Changing a nanobody against a Pseudoalteromonas Fis family regulator

A tryptophan on a beta strand marks the binding site on this target, a Fis family transcriptional regulator from Pseudoalteromonas. Helices and loops around the strand complete the surface. The binder is a nanobody of 122 residues with three binding loops, CDR1, CDR2 and CDR3. All structures and binding outcomes here are computed predictions, not measurements.

Target sequence: MRKTDKKKDNTLRKALTRFCNEHCEPLSGFEWLTHVIDWQRADNIKVIVVFTTDEQLRSFLGSQMRPQLEAQLMAVLKAEDLAMHNPKKQIVYDTEQQCKVGHNGNWARRLSHL

Starting nanobody: EVQLLESGGGEVQPGGSLRLSCAASGFTIRTSRMSWYRQAPGKQREWVSTIRKDGSTEYAESVKGRFTISRDNAKNTLYLQMSSLRAEDTAVYYCAKQPMYLEADNLDADSWGQGTLVTVKP

A model of the two together, with the target as the first chain:
Amino acid sequence: MRKTDKKKDNTLRKALTRFCNEHCEPLSGFEWLTHVIDWQRADNIKVIVVFTTDEQLRSFLGSQMRPQLEAQLMAVLKAEDLAMHNPKKQIVYDTEQQCKVGHNGNWARRLSHL
Amino acid sequence: EVQLLESGGGEVQPGGSLRLSCAASGFTIRTSRMSWYRQAPGKQREWVSTIRKDGSTEYAESVKGRFTISRDNAKNTLYLQMSSLRAEDTAVYYCAKQPMYLEADNLDADSWGQGTLVTVKP
């Protein structure tokens, strides 16, 4: 990662931290969020949104909160010059429950398959 | 500003009990993922227990059945009730707040208390 990419990534981290505090914290079952980006192909950014249980995630995905969260996330990314062209593939939802079952809770391993 | 203040540590005989407290300020404990960790002398810090935003709990195998994590949302305080204490439970115990944004390769807590010492006499 180049020095300028580290600077951009740090700015993006701060923006996503604020996004979590303002928009994700009120969501029932929301646990944490991260991003994966190749700064050589920044339009390939993925944002991984993690909930506690599959049931909580399913409830969110069927609610009006999903399009509202996704619109706000896309606005945050656009302000960072990261237009998200295919949110259906670039916003990835997951759960602690599935990570425990599939990877014994090891997120580093689970996230390496993105 | 996030602050975490542990208390309740001390000396105890094997088989004894202690309750650790962690007073939180600068955030609402009810909507946060909170954990206890411990670090024995000469060892790496290890995870002990987590309480999630929905109230579900998880424990390390070494403490399962003996320790109970809980919270009092009115007092904004996290607890760890320790029972059937053993010499190997001797450690500094830390309260930790898990962040809502995590780096994919660094999933550690971002806010820690000062720690409280638990000593189980052999």

Residues are numbered sequentially along each chain, not by an antibody scheme. In the starting model, the binder's CDR3 lies along the strand and forms backbone hydrogen bonds with target Leu33, while CDR1 and CDR2 meet the area around target Glu31, Glu96 and Lys100. This nanobody is the current lead at the outset, and each design is made from whichever lead stands at the time.

1. Before I order glutamine in place of Thr31, is it predicted to hurt binding? Result: No, the change is essentially neutral. In CDR1, threonine only grazes target Glu25, whereas the longer glutamine rests against it. This closer contact from an uncharged side chain brings no clear gain, and the current lead stays.

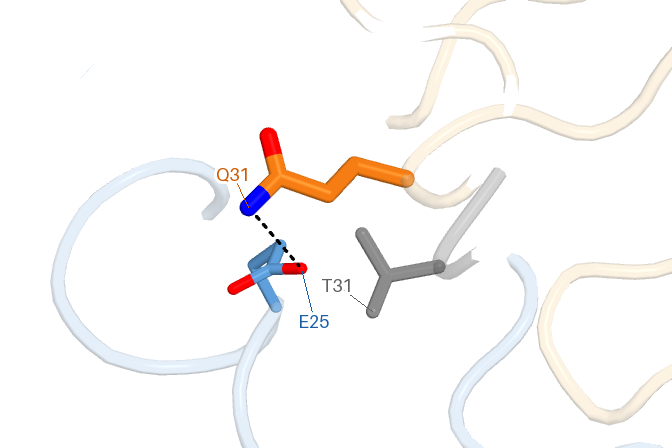
Glutamine in place of binder Thr31 near target Glu25, with the old side chain gray, the new one orange and the target blue. In every panel, a dashed line is a polar contact in that particular model; the description keeps to bonds found in a majority of the models.

2. With threonine in place of Arg33, how does the binder compare with the current lead? Result: It is predicted to bind worse. Arg33 in CDR1 forms salt bridges with target Glu31 and Glu96, which a short, neutral threonine cannot do. Losing that charge pairing is the likely cause, although the new complex is too uncertain for its contacts to be read.

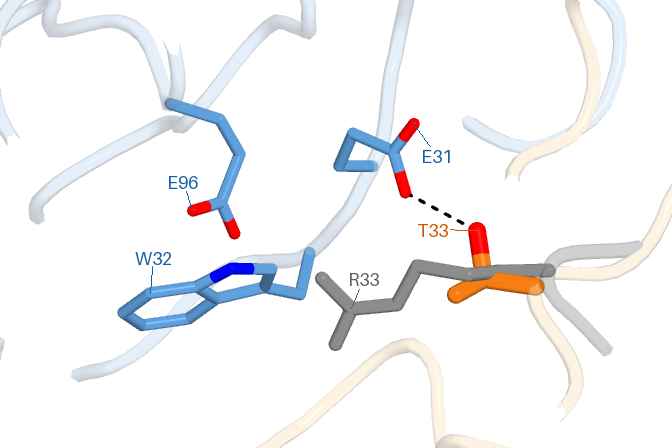
Threonine in place of binder Arg33, with target Glu31, Trp32 and Glu96.

3. Does the design with tyrosine in place of Met100 retain less affinity than the current lead? Result: No, its predicted affinity is about the same. This CDR3 methionine lies against target Cys20, Asn21, Glu25 and Phe30. Tyrosine keeps all but the Asn21 contact and preserves the backbone hydrogen bond with target Leu33. The spot seems to accept either large side chain, and methionine stays.

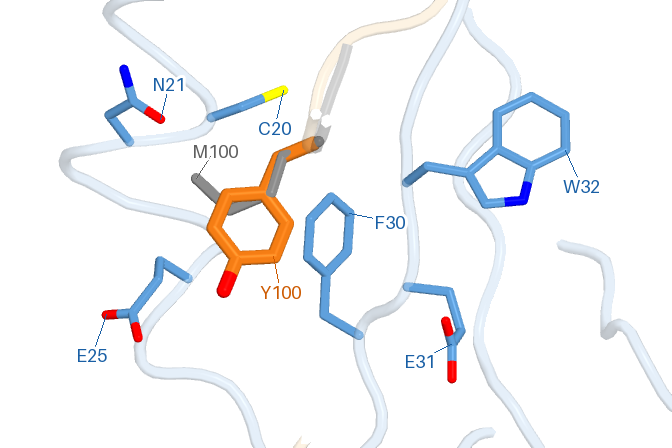
Tyrosine in place of binder Met100, with target residues including Cys20, Asn21, Glu25 and Phe30.

4. What happens to binding when the binder carries tyrosine in place of Arg33? Result: Predicted binding deteriorates sharply. Tyrosine cannot replace the salt bridges to target Glu31 and Glu96, and the binder is no longer placed reliably. Since a large neutral residue and a small one both lose ground here, positive charge is probably what matters.

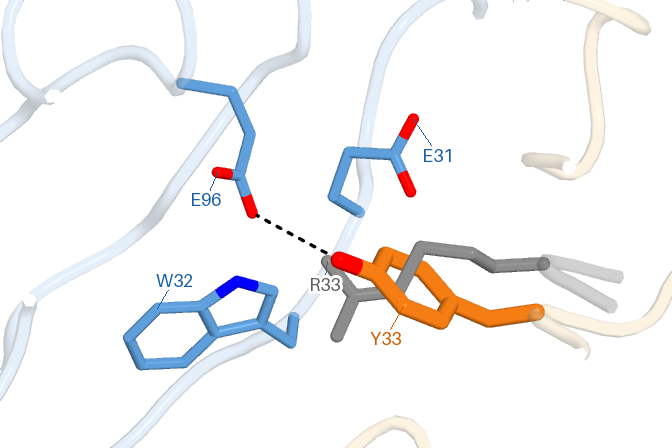
Tyrosine in place of binder Arg33, with target Glu31, Trp32 and Glu96.

5. What does methionine in place of Leu107 do to binding? Result: It leaves predicted binding about level. The CDR3 leucine sits against target Trp107, and the flexible methionine reaches target Trp32 as well. Both hydrophobic side chains appear to suit these aromatic rings, so the current lead keeps its leucine.

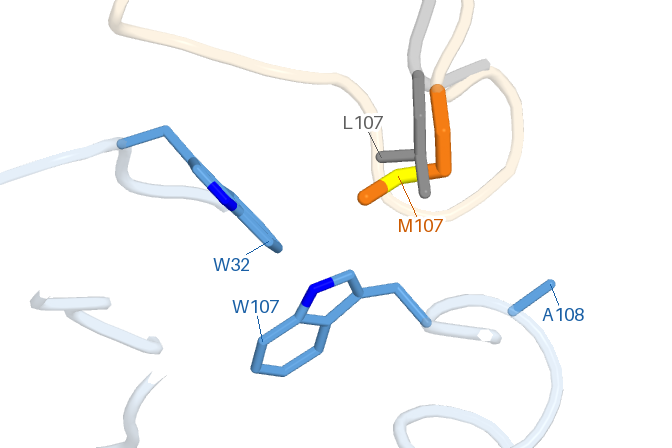
Methionine in place of binder Leu107, with target Trp32, Trp107 and Ala108.

6. Before I order tyrosine in place of Arg33 together with histidine in place of Ser56, does the pair hurt binding? Result: Yes, predicted binding suffers badly. In the current lead, Arg33 pairs with target Glu31 and Glu96, and Ser56 in CDR2 just brushes target Thr52. The new design has no dependable arrangement on the target. The tyrosine causes a large loss by itself, and histidine does not rescue it.

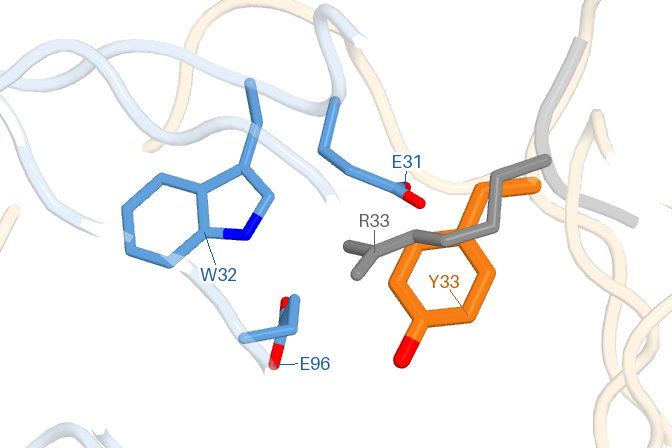
Tyrosine in place of binder Arg33, beside target Glu31, Trp32 and Glu96.

7. With phenylalanine in place of Arg33 and glycine in place of Met100, how does the binder compare with the current lead? Result: It is predicted to bind far worse. Phenylalanine has no charge to offer target Glu31 and Glu96, and glycine has no side chain to lay against target Cys20 and Phe30. Either loss could matter, but the changes come together and the modelled complex is too doubtful to separate them.

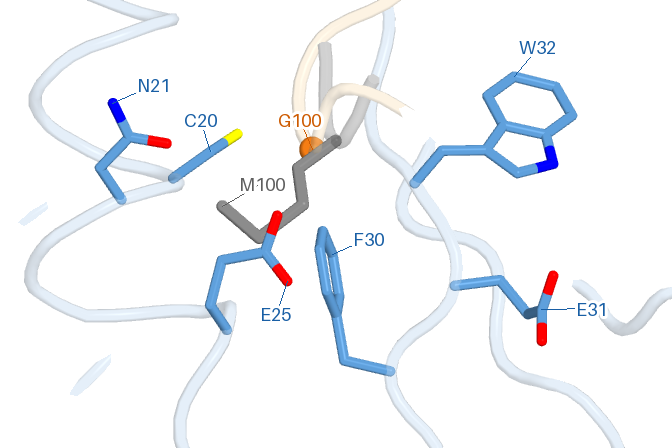
Glycine in place of binder Met100, with target residues including Cys20, Asn21, Glu25 and Phe30.

8. Does the design with arginine in place of Lys53 retain less affinity than the current lead? Result: No, it is predicted to hold far more. The CDR2 lysine donates a hydrogen bond to the backbone of target Phe30. Arginine keeps this and engages target Glu25, bonding to its backbone and forming a salt bridge with its side chain. It also leans on target Glu31 and bonds to it through its own backbone. The charge is unchanged, so the gain probably comes from arginine's reach and its broad, hydrogen-donating guanidinium group. This design becomes the current lead.

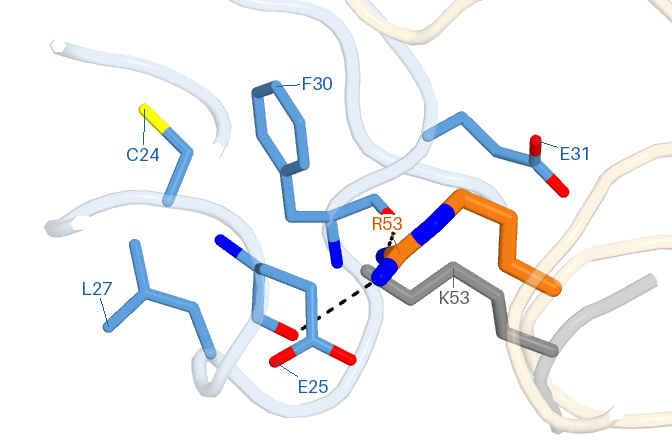
Arginine in place of binder Lys53, with target Cys24, Glu25, Leu27, Phe30 and Glu31.

9. What happens to binding with arginine in place of Ser56 and glutamate in place of Tyr101? Result: Predicted binding falls steeply. Binder Ser56 hardly meets target Thr52, but Tyr101 in CDR3 nestles among target Arg13, Leu16, Thr17, Leu33 and Thr34 and hydrogen bonds to His35. Putting a charge in that partly hydrophobic space is a plausible cause. With no trustworthy structure and neither change tested alone, the arginine may share the blame.

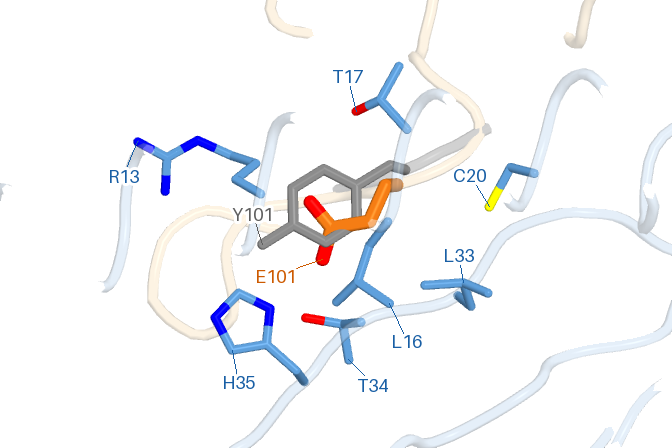
Glutamate in place of binder Tyr101, with target residues including Arg13, Leu16, Leu33 and His35.

10. What do histidine in place of Arg52 and histidine in place of Arg53 do to binding? Result: They greatly impair it in the prediction. In CDR2, His52 keeps the contact with target Glu31, adds a hydrogen bond to it and touches target Thr52. His53 also stays by Glu31 but loses the salt bridge to target Glu25 and the bonds to the Glu25 and Phe30 backbone. Those losses seem to outweigh anything gained next door.

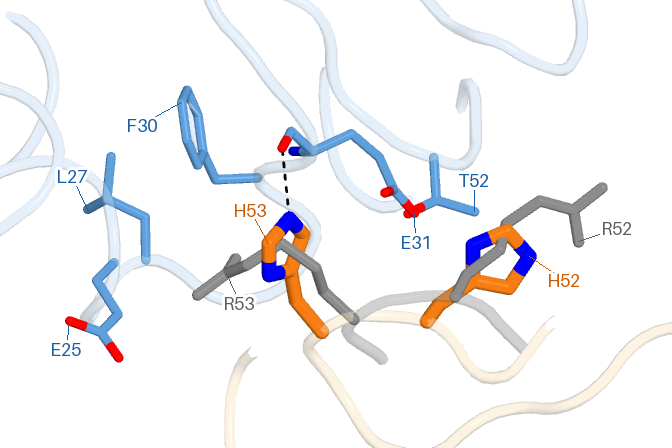
Histidines in place of binder Arg52 and Arg53, with target Glu25, Leu27, Phe30, Glu31 and Thr52.

11. Before I order serine in place of Arg52, does it hurt binding? Result: Yes, binding is expected to suffer. Arginine lies against target Glu31, while the small serine scarcely reaches that residue or target Thr52. Binder Arg33 picks up a contact with target Trp32, but apparently this does not make up for the lost packing.

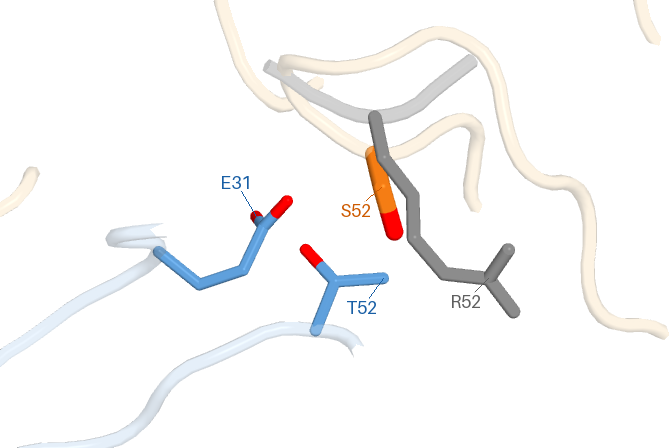
Serine in place of binder Arg52, with target Glu31 and Thr52.

12. With tryptophan in place of Glu103, how does the binder compare with the current lead? Result: Its computed binding is worse. The CDR3 glutamate forms a salt bridge with target Arg13. Tryptophan spreads over target Asp9, Arg13 and His35, and binder Arg33 gains packing against target Glu31, but the bridge to Arg13 is gone. Matching that charge seems worth more than touching a wider area.

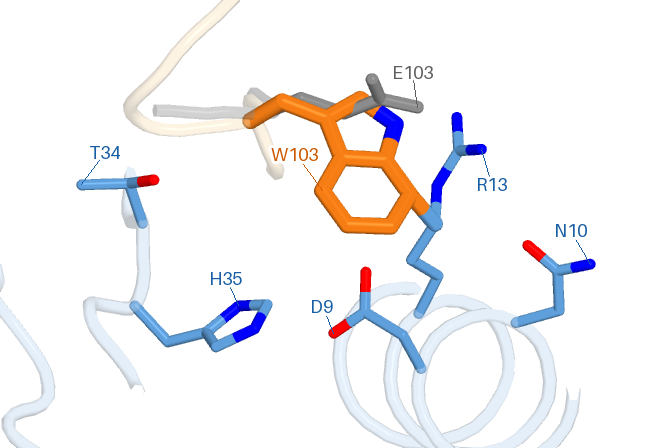
Tryptophan in place of binder Glu103, with target Asp9, Asn10, Arg13, Thr34 and His35.

13. Does the design with glycine in place of Arg52 retain less affinity than the current lead? Result: Yes, it is predicted to retain less. Contact with target Glu31 dwindles to almost nothing, and binder Arg33 again settles against target Trp32. As with serine, the likely problem is too little side chain to cover this part of the target.

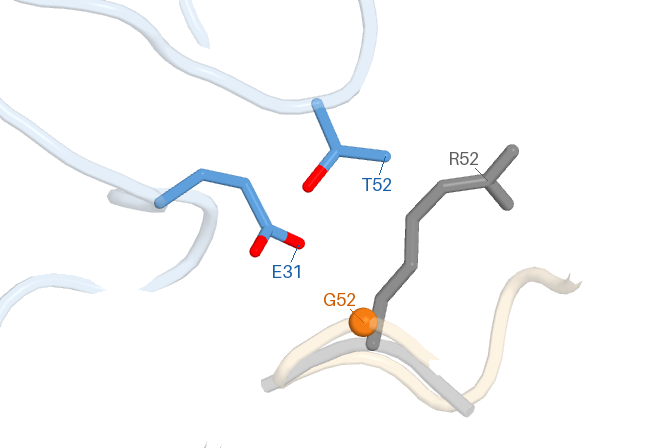
Glycine in place of binder Arg52, with target Glu31 and Thr52.

14. What happens to binding when the binder carries arginine in place of Thr31? Result: Predicted binding improves. Where threonine only skims target Glu25, arginine forms a salt bridge with it and a hydrogen bond to its backbone. Glutamine reaches the same residue without benefit, which suggests that charge pairing and hydrogen bonding count for more than contact alone. Arg31 joins Arg53 in the current lead.

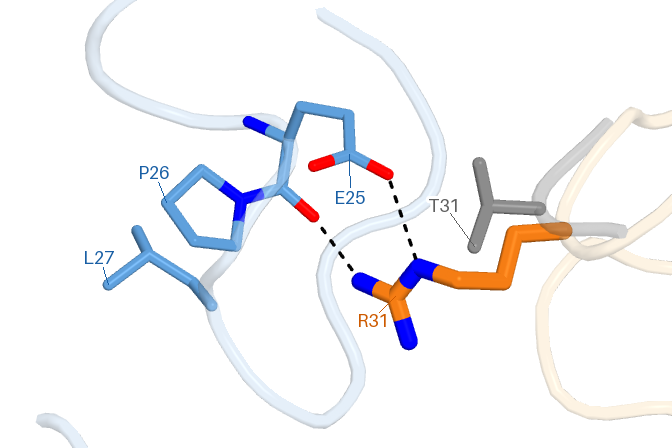
Arginine in place of binder Thr31, with target Glu25, Pro26 and Leu27.

15. What do serine in place of Arg52 and proline in place of Glu58 do to binding? Result: They impair modelled binding. Serine offers target Glu31 a hydrogen bond instead of arginine's packing, and binder Arg33 gains contact with target Trp32. Proline removes the CDR2 salt bridge to target Lys100 and makes no lasting contact of its own. Serine alone is harmful in an earlier lead, so the cost of proline is unclear.

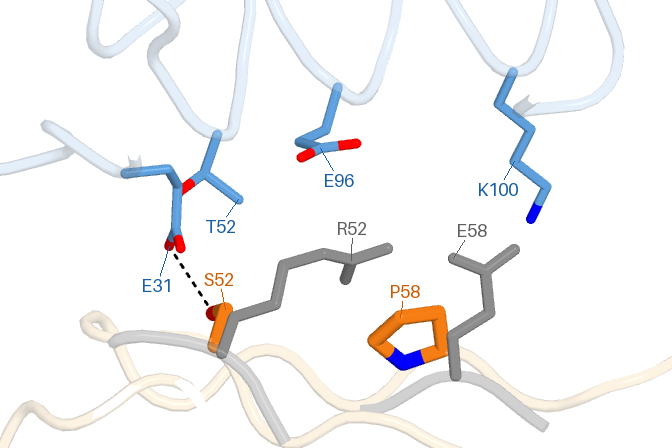
Serine in place of binder Arg52 and proline in place of Glu58, with target Glu31, Thr52, Glu96 and Lys100.

16. Before I order tyrosine in place of Arg52, does it hurt binding? Result: No, it is predicted to be essentially neutral. The ring takes over the contact with target Glu31 and extends to target Glu96. Set beside serine and glycine, this suggests that the position needs bulk more than charge. The current lead keeps Arg52.

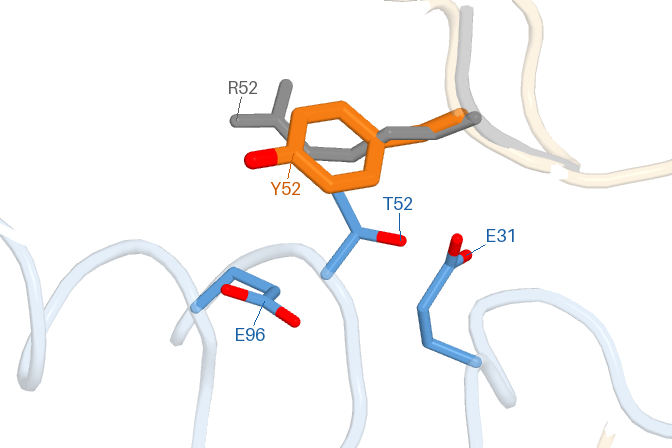
Tyrosine in place of binder Arg52, with target Glu31, Thr52 and Glu96.

17. With phenylalanine in place of Gln98 and arginine in place of Leu102, how does the binder compare with the current lead? Result: It is predicted to bind better. Both changes are in CDR3. Position 98 has no stable contact with the target before or after. Arg102, like leucine, rests on target Trp32 and makes backbone hydrogen bonds to target Leu33 and Thr34. Arginine can interact favorably with an aromatic ring, but the contacts do not explain the gain, and neither change can be credited alone. Both enter the current lead.

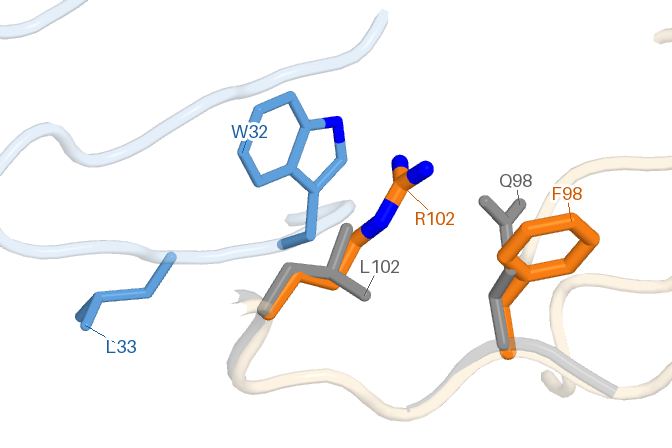
Phenylalanine in place of binder Gln98 and arginine in place of Leu102, with target Trp32 and Leu33.

18. Does the design with lysine in place of Arg31 and phenylalanine in place of Arg53 retain less affinity than the current lead? Result: Yes, far less by prediction. Lysine keeps the salt bridge to target Glu25 but loses the bond to its backbone. Phenylalanine holds on to target Glu31 while giving up Glu25 and Phe30. Binder Asp54 also comes close to target Glu31, where like charges may repel. The weakened polar network probably explains the drop, though each change's share is unknown.

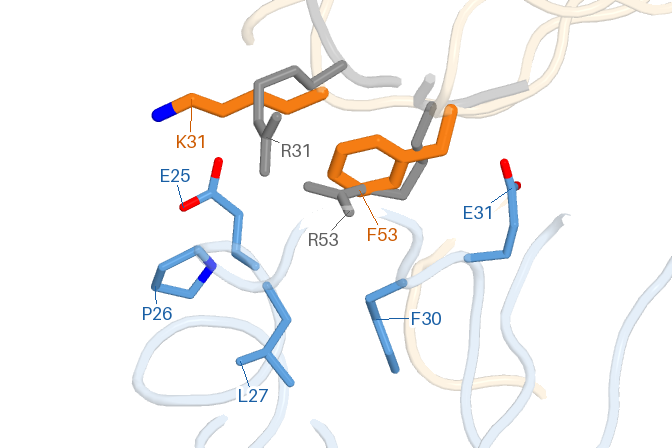
Lysine in place of binder Arg31 and phenylalanine in place of Arg53, with target residues including Glu25, Phe30 and Glu31.

19. What happens to binding when the binder carries phenylalanine in place of Arg52? Result: Predicted binding stays about level. Phenylalanine covers target Glu31 as arginine does and also meets target Thr52 and Glu96, while binder Glu58 gains packing against target Lys100. A ring with neither charge nor hydroxyl suffices, which again points to size. The current lead is unchanged.

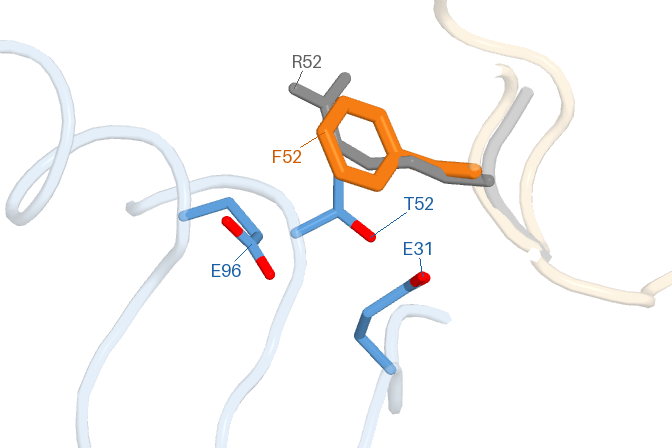
Phenylalanine in place of binder Arg52, with target Glu31, Thr52 and Glu96.

The best overall is design 17, which carries arginine in place of Thr31, Lys53 and Leu102, and phenylalanine in place of Gln98. It is predicted to bind far better than the starting nanobody, and its interface is modelled with confidence.

Final sequence: EVQLLESGGGEVQPGGSLRLSCAASGFTIRRSRMSWYRQAPGKQREWVSTIRRDGSTEYAESVKGRFTISRDNAKNTLYLQMSSLRAEDTAVYYCAKFPMYREADNLDADSWGQGTLVTVKP

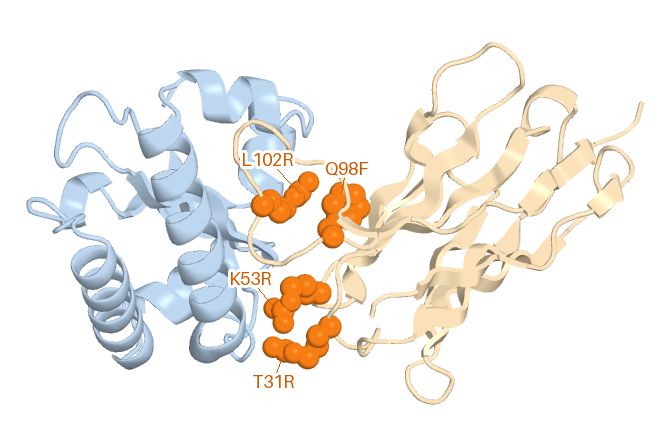
The whole final complex, with the target pale blue, the binder pale orange and the side chains that differ from the start as orange spheres.

What does this target want from a binder? The predictions favor arginines facing its glutamates. Binder Arg33 pairs with target Glu31 and Glu96, while binder Arg31 and Arg53 engage both the charge and the backbone of target Glu25. At position 53, lysine is a much poorer option despite its charge. Binder position 52 appears to need bulk against target Glu31, with arginine, tyrosine and phenylalanine serving about equally.

In CDR3, the favored designs keep backbone hydrogen bonds to the target strand at Leu33 and Thr34, with binder Tyr101 tucked between strand and helix and Glu103 paired with target Arg13. Binder position 100 accepts methionine or tyrosine, and position 107 leucine or methionine. Phe98 and Arg102 are supported only as a pair.

The predictions argue against neutral replacements for binder Arg33, tiny residues at 52, and trading the charge of Glu103 for bulk. Replacing binder Arg53, Glu58 or Tyr101, or cutting Met100 down to glycine, also looks risky, though those warnings come from designs with more than one change.